# A nanobody against a helix and loop of a Fis family regulator

The target's only asparagine lay in a short loop, its polar amide flanked in sequence by an isoleucine and a valine. That target was a Fis family transcriptional regulator from Pseudoalteromonas, or possibly one domain of it, and the binder was a nanobody (VHH).

Target sequence: MTKTEKRLDKVIRVALTQACELAKEHVHEFSWLTHTADLKKLPQSLKVSCYCKELPITAEQTQLISSLIIKELSAKDLTINVKAISFLKE

Starting nanobody: EVQLVESGGGVVQPGGSLRLSCAASGFTFSIIWMYWYRQAAGIERELIASISTDGSTLYVDSVKGRFTISRDNSENTMYLQMNSLRAEDTGLYYCAALYIDDDGPGKFYWGQGTLVTVSS

Co-folded model of the target and the binder:
Amino acid sequence: MTKTEKRLDKVIRVALTQACELAKEHVHEFSWLTHTADLKKLPQSLKVSCYCKELPITAEQTQLISSLIIKELSAKDLTINVKAISFLKE
Amino acid sequence: EVQLVESGGGVVQPGGSLRLSCAASGFTFSIIWMYWYRQAAGIERELIASISTDGSTLYVDSVKGRFTISRDNSENTMYLQMNSLRAEDTGLYYCAALYIDDDGPGKFYWGQGTLVTVSS
């Protein structure tokens, strides 16, 4: 990875770590998240997988978790399509 | 241009009530999710309540039973009824909104905030 790609990777990890901590605080069913990204093709390549203890979770829980992810990424000048956020059983 | 304008903040005694409003403008589509955040001095903004377009709500534990979020979709306006106010509710209250473009990334917007002071 280039120096720029290493910085961008760290920024994504910091934002998603904070979103994960907030999601755990507000949604009991949420456990953790992972992401994949091609750092050369951001922002379109960014995808986030949210793992939940049980499914289905409610629409409001889904929307809250997604809003936390979008908010933390936006604070770092990053974007994600809502459709690139998935919810899976742990 | 997209604007969120909060109003209704003020000074109130412990146990008192306030009603906040947030008017949204500049959209050609309905705002999907609206939120209230608050910020006490020296602390990062924290989410306190959310409401969807269909009226589904979520509250953090510290405000459950005391605060009620609502919205008027015909006016693109959100409200926060705050009852049984406590000193720890003092802070700057921000309206926030999630707008999703059909072809683009989701956008998260902030208002300027309205100050709520709960003091004896």
């Amino acid at each position: 990875m280039t120096k720029t790609e290493k910085r961008l990777d760290k920024v994504i990890r910091v934002a998603l770590t904070q979103a994960c901590e907030l999601a755990k605080e507000h949604v009991h069913e949420f456990s953790w998240l992972t992401h994949t990204a091609d750092l050369k093709k951001l922002p379109q390549s960014l995808k986030v997988s949210c793992y939940c203890k049980e499914l289905p979770i409610t629409a409001e829980q889904t929307q809250l978790i997604s809003s936390l992810i979008i908010k933390e990424l936006s604070a770092k000048d990053l974007t994600i399509n809502v459709k690139a956020i998935s919810f899976l059983k742990e | 241009e997209v604007q969120l304008v909060e109003s209704g903040g003020g000074v109130v005694q412990p146990g008192g009530s306030l009603r906040l409003s947030c008017a949204a403008s500049g959209f050609t589509f309905s705002i999907i999710w609206m939120y209230w955040y608050r910020q006490a001095a020296g602390i990062e903004r924290e989410l306190i309540a959310s409401i969807s377009t269909d009226g589904s709500t979520l509250y953090v534990d510290s405000v459950k039973g005391r605060f009620t979020i609502s919205r008027d979709n015909s006016e693109n306006t959100m409200y926060l009824q705050m009852n049984s106010l406590r000193a720890e509710d003092t802070g700057l209250y921000y309206c926030a909104a999630l707008y999703i473009d059909d072809d683009g990334p989701g956008k998260f917007y902030w208002g300027q905030g309205t100050l709520v002071t709960v003091s004896s």

Every structure and every effect on binding described here came from computation, and none was measured. Each mutant carried two swaps and was compared with the template, meaning the best design up to that point. Residues are numbered sequentially along each chain, not by an antibody scheme.

## CDR3 and its CDR1 neighbours

The first mutant had aspartate in place of Pro105 and alanine in place of Phe108, both in the binder's CDR3. Neither old residue had known partners, because the starting design could not be placed reliably on the target. The pair was predicted to weaken binding. This mutant's placement was also uncertain, so no contact could explain the decline.

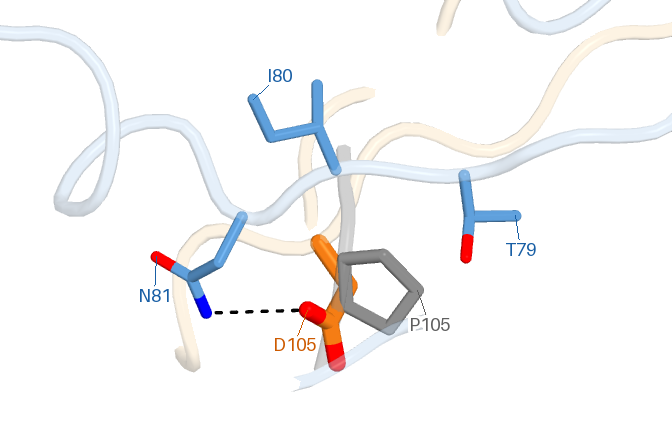
Aspartate in place of Pro105 near target Thr79, Ile80 and Asn81, with the old side chain gray, the new one orange and target residues blue. Throughout, dashed lines are the polar contacts of just the one model drawn; the text counts only contacts that most of the models share.

Aspartate in place of Pro105 was next combined with leucine in place of Ile32, a CDR1 residue whose partners were likewise unknown. This mutant was a far better predicted binder and became the template, carrying both swaps forward. A defined complex emerged, in which Asp105 hydrogen-bonded to target Asn81 while Leu32 had no lasting contact. A carboxylate suits an amide partner, and the leucine may have helped shape the loops, but neither swap could be credited alone.

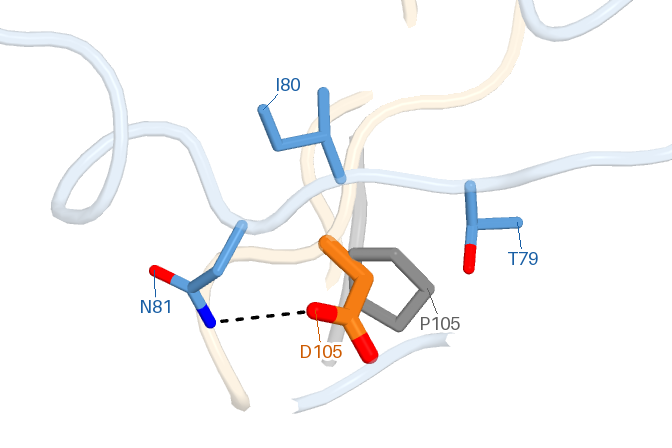
Aspartate in place of Pro105, beside target Thr79, Ile80 and Asn81.

Threonine in place of Tyr35 and arginine in place of Phe108 removed two binder rings, which had rested against target Ser67 and Lys71 respectively. The swaps were expected to reduce affinity greatly. No dependable binding geometry remained. Threonine was perhaps too short to reach the helix, and arginine would have brought a positive charge toward the lysine.

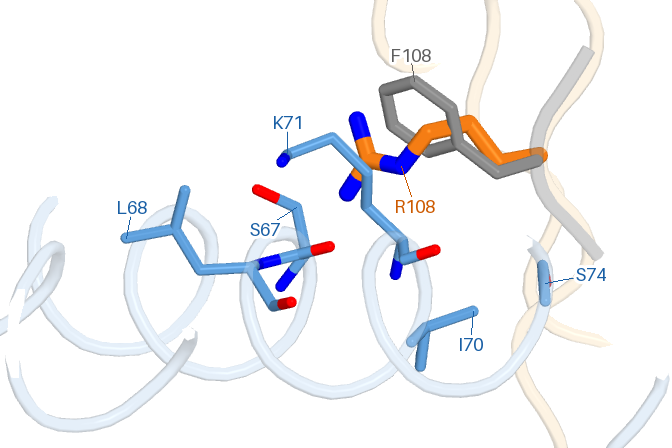
Arginine in place of Phe108, overlaid on the template's pose near target Ser67, Ile70 and Lys71.

Within CDR3, one mutant took tyrosine in place of Asp103 and serine in place of Gly104. Both old residues had hydrogen-bonded through their backbones, the aspartate to target Asn81 and the glycine to the main chain of target Val82. Binding was predicted to weaken sharply, and the nanobody's position became uncertain. Since the new residues offered the same backbone groups, the pair may have altered the loop's preferred shape.

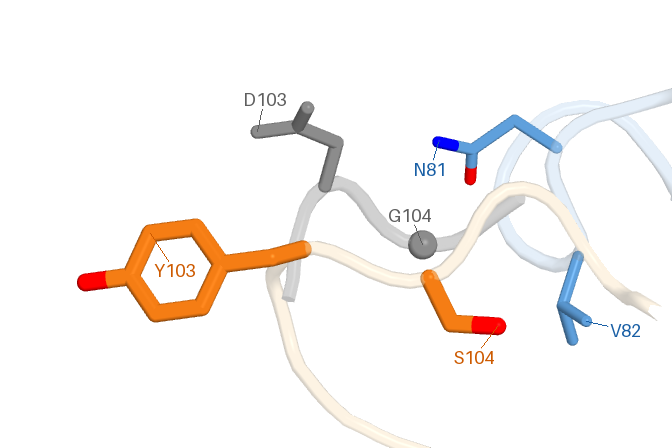
Tyrosine in place of Asp103 and serine in place of Gly104, with target Asn81 and Val82.

## The helix face and the backbone beside it

Glutamine in place of Tyr35 and aspartate in place of Leu98 changed two binder residues that had covered target Ser67, the leucine also reaching target Ile70. The result was a poorer predicted binder. Both new side chains hydrogen-bonded to Ser67, and Asp98 still lay against it, but its contact with Ile70 was gone. The polar bonds probably failed to repay the lost nonpolar packing and the cost of stripping water from a carboxylate.

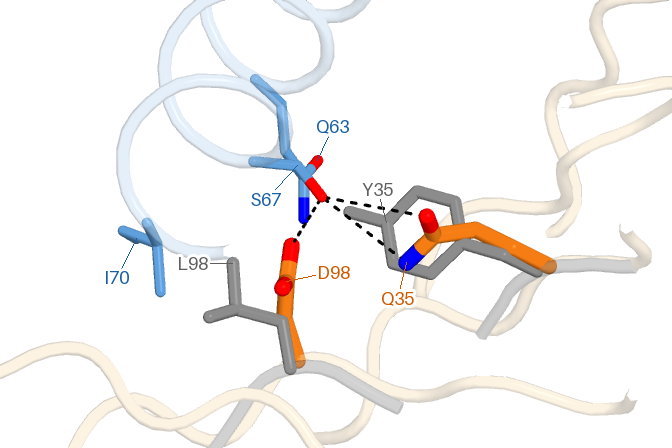
Aspartate in place of Leu98 and glutamine in place of Tyr35, facing target Gln63, Ser67 and Ile70.

Another mutant had alanine in place of Gly104, the backbone partner of target Val82, and isoleucine in place of Phe108, which had leaned on target Lys71. These swaps were predicted to diminish binding greatly. Yet both contacts survived, Ala104 now touched target Lys83, and binder Val60 met target His26. The contacts did not explain the loss, although isoleucine may have covered the lysine less well than a flat ring.

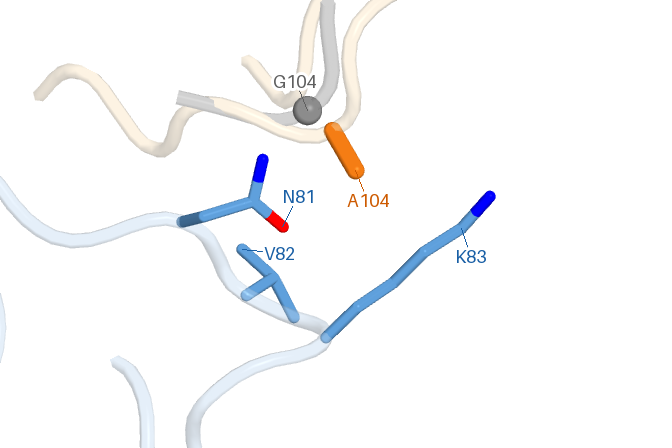
Alanine in place of Gly104, next to target Asn81, Val82 and Lys83.

Lysine in place of Asp54, a CDR2 residue without a regular partner, came with proline in place of Gly106, whose backbone had bonded to that of target Ile80. A large reduction in affinity was expected. The nanobody shifted: Pro106 lay against target Ile70 without the backbone bond, and binder Leu47 parted from target Leu64. Proline lacks an amide hydrogen and restricts the chain, making it the likelier cause.

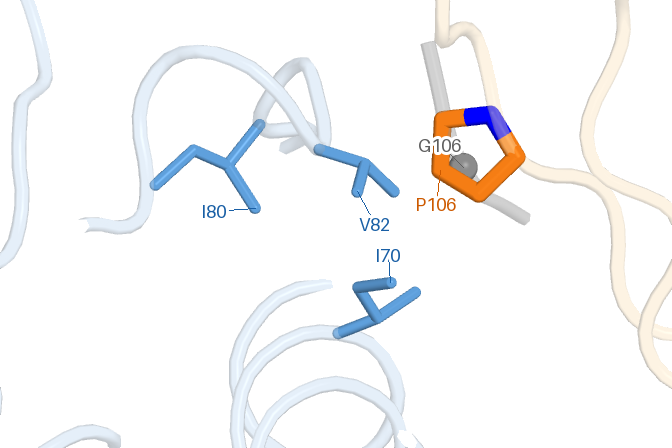
Proline in place of Gly106, among target Ile70, Ile80 and Val82.

Alanine in place of Ser52, which had only grazed target Gln63, was paired with serine in place of Gly106, the backbone partner of target Ile80. The combination was predicted to weaken binding. Ala52 remained at the fringe of Gln63, while Ser106 touched target Ile70 and made a hydrogen bond to the Ile80 backbone. Even a small side chain at 106 may have disturbed the close approach of the two main chains.

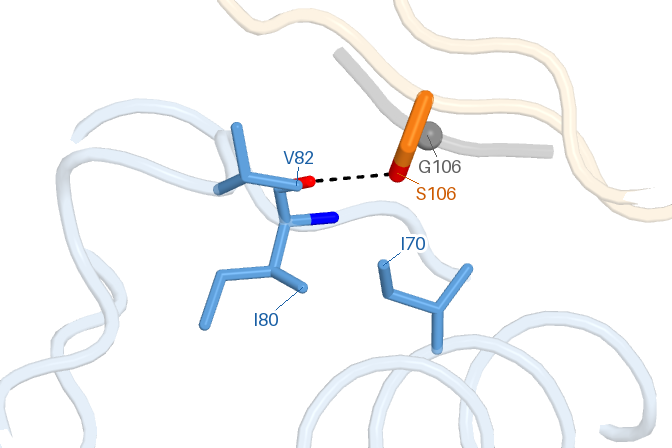
Serine in place of Gly106, among target Ile70, Ile80 and Val82.

## From target Glu60 across to Ile80

In CDR2, arginines were put in place of Ser52 and Ser56. The former had brushed target Gln63, and the latter had sat against target Glu60 and hydrogen-bonded to it. This mutant was a poorer predicted binder, even though Arg52 packed and bonded with Gln63 and Arg56 formed a salt bridge with Glu60. Ordering and partly desolvating two long side chains may have cost more than those contacts returned.

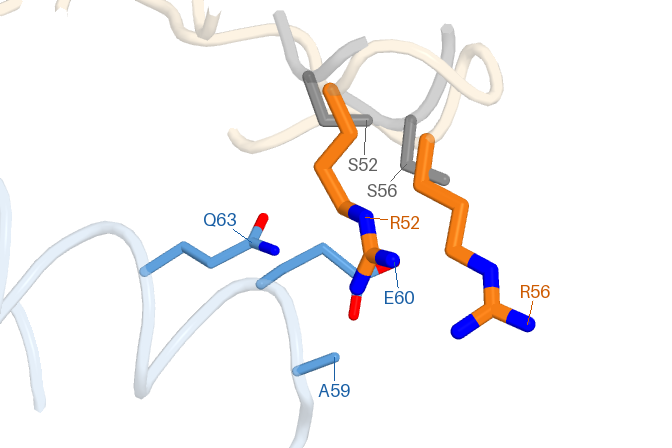
Arginines in place of Ser52 and Ser56, near target Ala59, Glu60 and Gln63.

Glutamine in place of Tyr35 returned, now with leucine in place of Gly106; the old residues had met target Ser67 and the backbone of target Ile80, respectively. Binding was predicted to diminish steeply, and no trustworthy complex was obtained. The same glutamine had appeared in a mutant that stayed docked, which cast suspicion on the leucine's bulk.

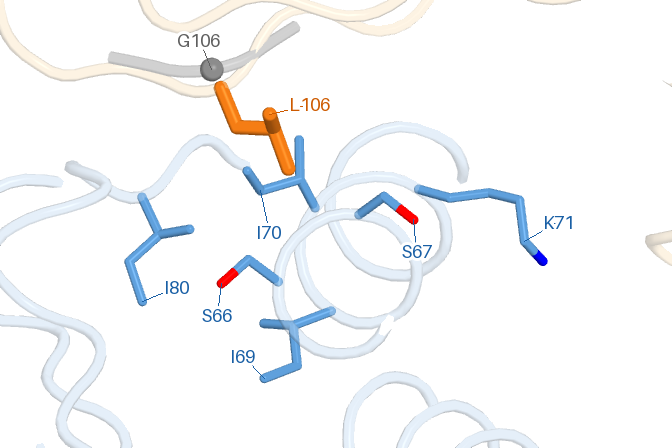
Leucine in place of Gly106, overlaid on the template's pose near target Ser67, Ile70, Lys71 and Ile80.

Leucine in place of Gly106 was also tried with isoleucine in place of Ser52, altering the backbone partner of target Ile80 and a marginal neighbour of target Gln63. This was a much poorer predicted binder, again without a settled orientation. The shared leucine suggested crowding between the target's helix and loop, though the isoleucine could have contributed.

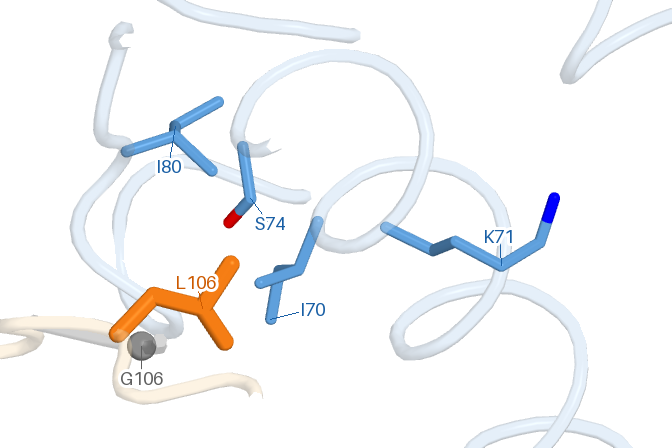
Leucine in place of Gly106, overlaid on the template's pose near target Ile70, Lys71, Ser74 and Ile80.

## Target Asn81, Ser67 and Lys71

Arginine in place of Tyr35 and glycine in place of Asp105 exchanged the ring over target Ser67 and the hydrogen-bonding partner of target Asn81. Together they were expected to reduce affinity severely. The nanobody could no longer be located with confidence. Plausibly the arginine's charge found no partner on this part of the helix, while glycine left no side chain to engage the loop.

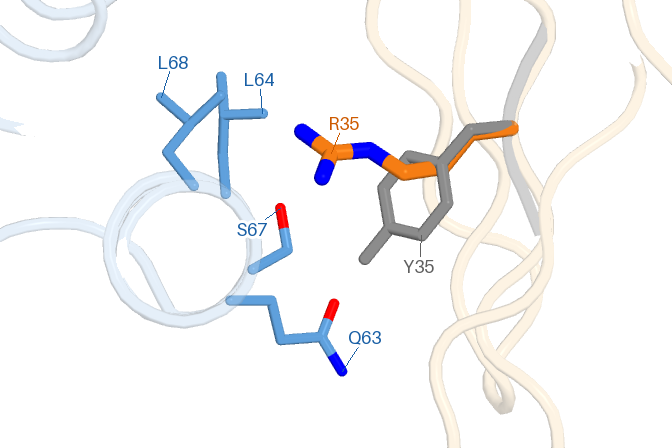
Arginine in place of Tyr35, overlaid on the template's pose near target Gln63, Leu64, Ser67 and Leu68.

The next mutant had asparagine in place of Asp105 and tyrosine in place of Phe108, at the contacts with target Asn81 and Lys71. It was predicted to weaken binding greatly, despite the close chemical resemblance. Asn105 kept the Asn81 bond and Tyr108 touched target Ser67 as well as Lys71, but binder Gly106 lost its backbone bond to target Ile80. That loss may have mattered because little replaced it, although the contacts hardly explained so large an effect.

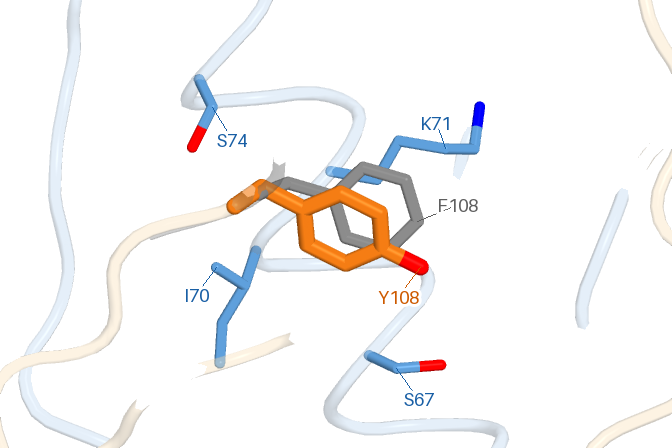
Tyrosine in place of Phe108, with target Ser67, Ile70, Lys71 and Ser74.

## The patch formed by target Ser67 and Ile70

Glutamine in place of Ser56, which had bonded to target Glu60, accompanied phenylalanine in place of Leu98, which had nestled against target Ser67 and Ile70. A far poorer predicted binder resulted, with no reliable docking arrangement. The rigid ring may have fitted badly in the leucine's space, but its effect could not be separated from the glutamine's.

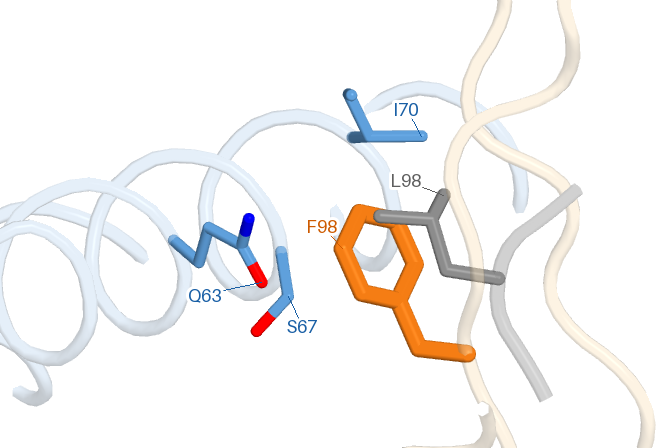
Phenylalanine in place of Leu98, near target Gln63, Ser67 and Ile70.

Glycine in place of Leu98 removed the side chain from that same patch, while asparagine in place of Asp103 changed a residue whose backbone had bonded to target Asn81. The swaps were predicted to diminish binding substantially. Asn103 preserved the bond, whereas Gly98 made no persistent contact. Elsewhere, binder Trp33 gained contact with target Ser67, and binder Ser56 lost its hydrogen bond to target Glu60. The gap left by the leucine seemed the likeliest cause.

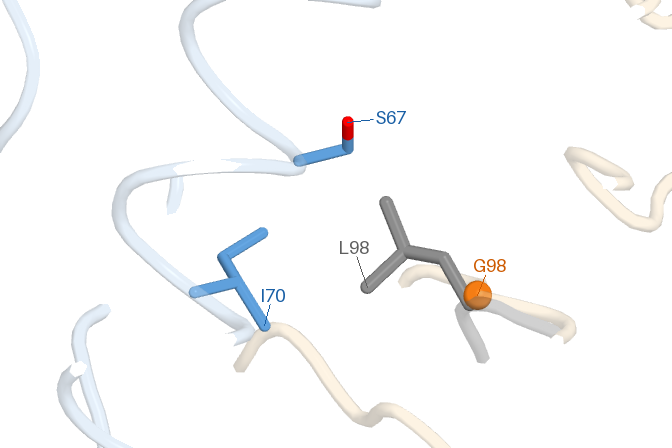
Glycine in place of Leu98, opposite target Ser67 and Ile70.

Phenylalanine in place of Leu98, over target Ser67 and Ile70, was then joined by tyrosine in place of Ser52, at the edge of target Gln63. Affinity was expected to be much reduced, and the model gave no clear placement. Two similar outcomes with Phe98 supported a size limit there, without clearing either companion swap.

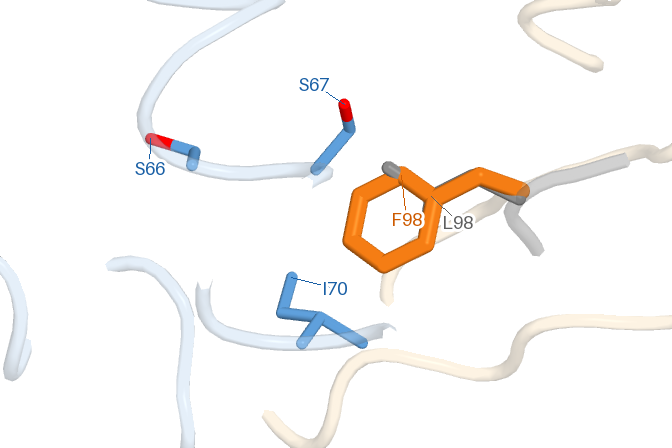
Phenylalanine in place of Leu98, overlaid on the template's pose near target Ser66, Ser67 and Ile70.

Isoleucines in place of both Leu98 and Gly106 altered the contact with target Ser67 and Ile70 and the backbone link to target Ile80. Binding was predicted to weaken drastically, and the geometry of the complex was unresolved. Isoleucine branches next to the main chain, which probably suited the glycine's position poorly and may also have changed the fit at 98.

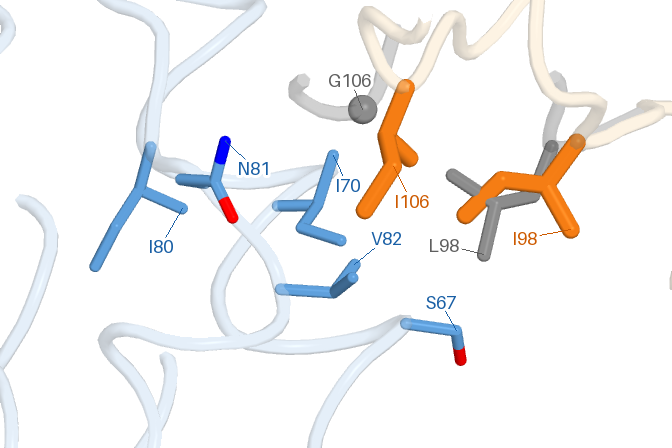
Isoleucines in place of Gly106 and Leu98, overlaid on the template's pose near target Ser67, Ile70, Ile80 and Val82.

## The target loop and its surroundings

Threonine in place of Asp103 and aspartate in place of Gly104 moved a negative charge one step along the binder segment whose backbone had bonded to target Asn81 and Val82. Predicted binding was essentially unchanged, and the template was retained. Both bonds persisted, and Asp104 lay against Val82 and target Lys83, forming a salt bridge with the lysine. Position 104 could therefore accept a side chain, with the new attraction perhaps offsetting a cost in loop shape or desolvation.

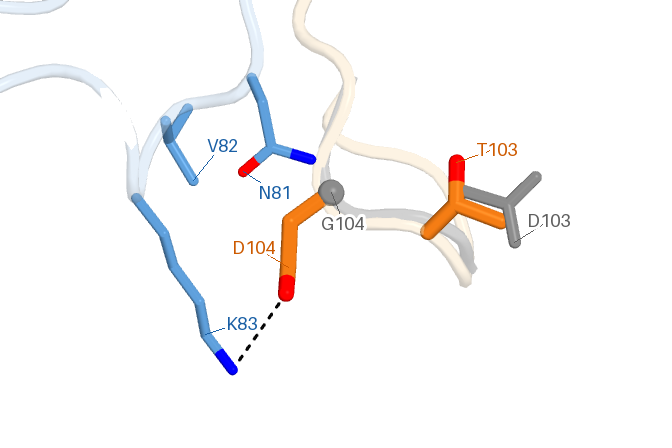
Aspartate in place of Gly104 and threonine in place of Asp103, with target Asn81, Val82 and Lys83.

Tryptophans were put in place of Asp105, the hydrogen-bonding partner of target Asn81, and Phe108, the ring on target Lys71. The pair was predicted to strengthen binding, and this mutant became the template. Trp105 spread across target Pro43, Gln44, Thr79, Ile80 and Asn81, while Trp108 covered target Ser67, Ile70 and Lys71. Binder Trp33 reached target Ser66, and binder Tyr35 and Ser50 gained hydrogen bonds to target Ser67 and Glu60, respectively. Meanwhile binder Ser56 left Glu60, and binder Gly106 lost its bond to target Ile80. Broad indole packing and the new bonds probably outweighed these losses, though neither tryptophan was tested alone.

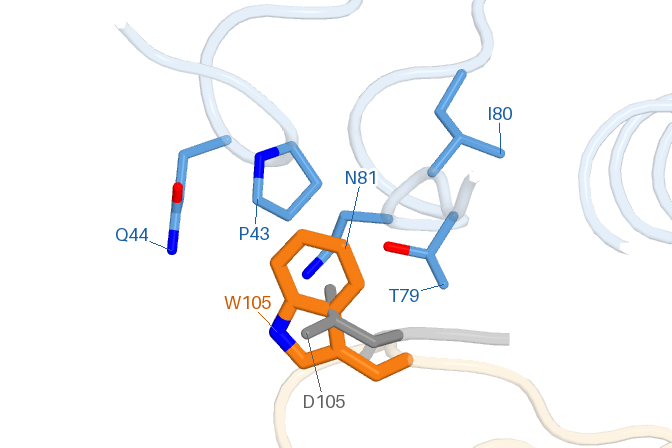
Tryptophan in place of Asp105, with target Pro43, Gln44, Thr79, Ile80 and Asn81.

## The interface as a whole

The double-tryptophan mutant was the best design overall and a far better predicted binder than the start, with a confidently modelled interface. It carried leucine in place of Ile32 and tryptophans in place of the original Pro105 and Phe108.

Final nanobody: EVQLVESGGGVVQPGGSLRLSCAASGFTFSILWMYWYRQAAGIERELIASISTDGSTLYVDSVKGRFTISRDNSENTMYLQMNSLRAEDTGLYYCAALYIDDDGWGKWYWGQGTLVTVSS

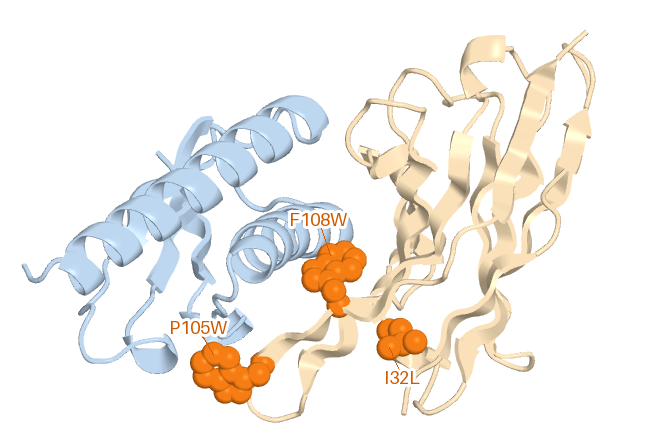
The whole final complex, with the target pale blue, the binder pale orange and the side chains that differ from the start as orange spheres.

The predictions favored a binder that covered the target helix with aromatic and aliphatic side chains. Binder Trp33, Tyr35, Leu98 and Trp108 lined the stretch from target Gln63 to Lys71, and framework Tyr37 and Trp110 also met that lysine. Binder Leu47 and Leu58 rested on target Leu64, while the small, polar Ser50 and Ser52 of CDR2 bonded to target Glu60.

Along target Asn81 to Lys83, the favored design used the backbone of binder residues 102 to 104 for hydrogen bonding, with binder Ile100 against target Val82. The preferred residues nearby were tyrosine at binder position 35, leucine at 98, glycine at 106, and tryptophans together at 105 and 108. The glycine's value probably lay in its small size and flexibility, since the best design did without its hydrogen bond.

Because swaps came in pairs, the things to avoid were inferred from recurring patterns. The predictions disfavored every side chain tried at binder position 106, loss of the ring at 35 or 108, and changes of size, shape or charge at 98. Added hydrogen bonds and salt bridges were not enough by themselves to enhance expected affinity, and the predictions instead favored broad, well-fitted packing around those polar contacts.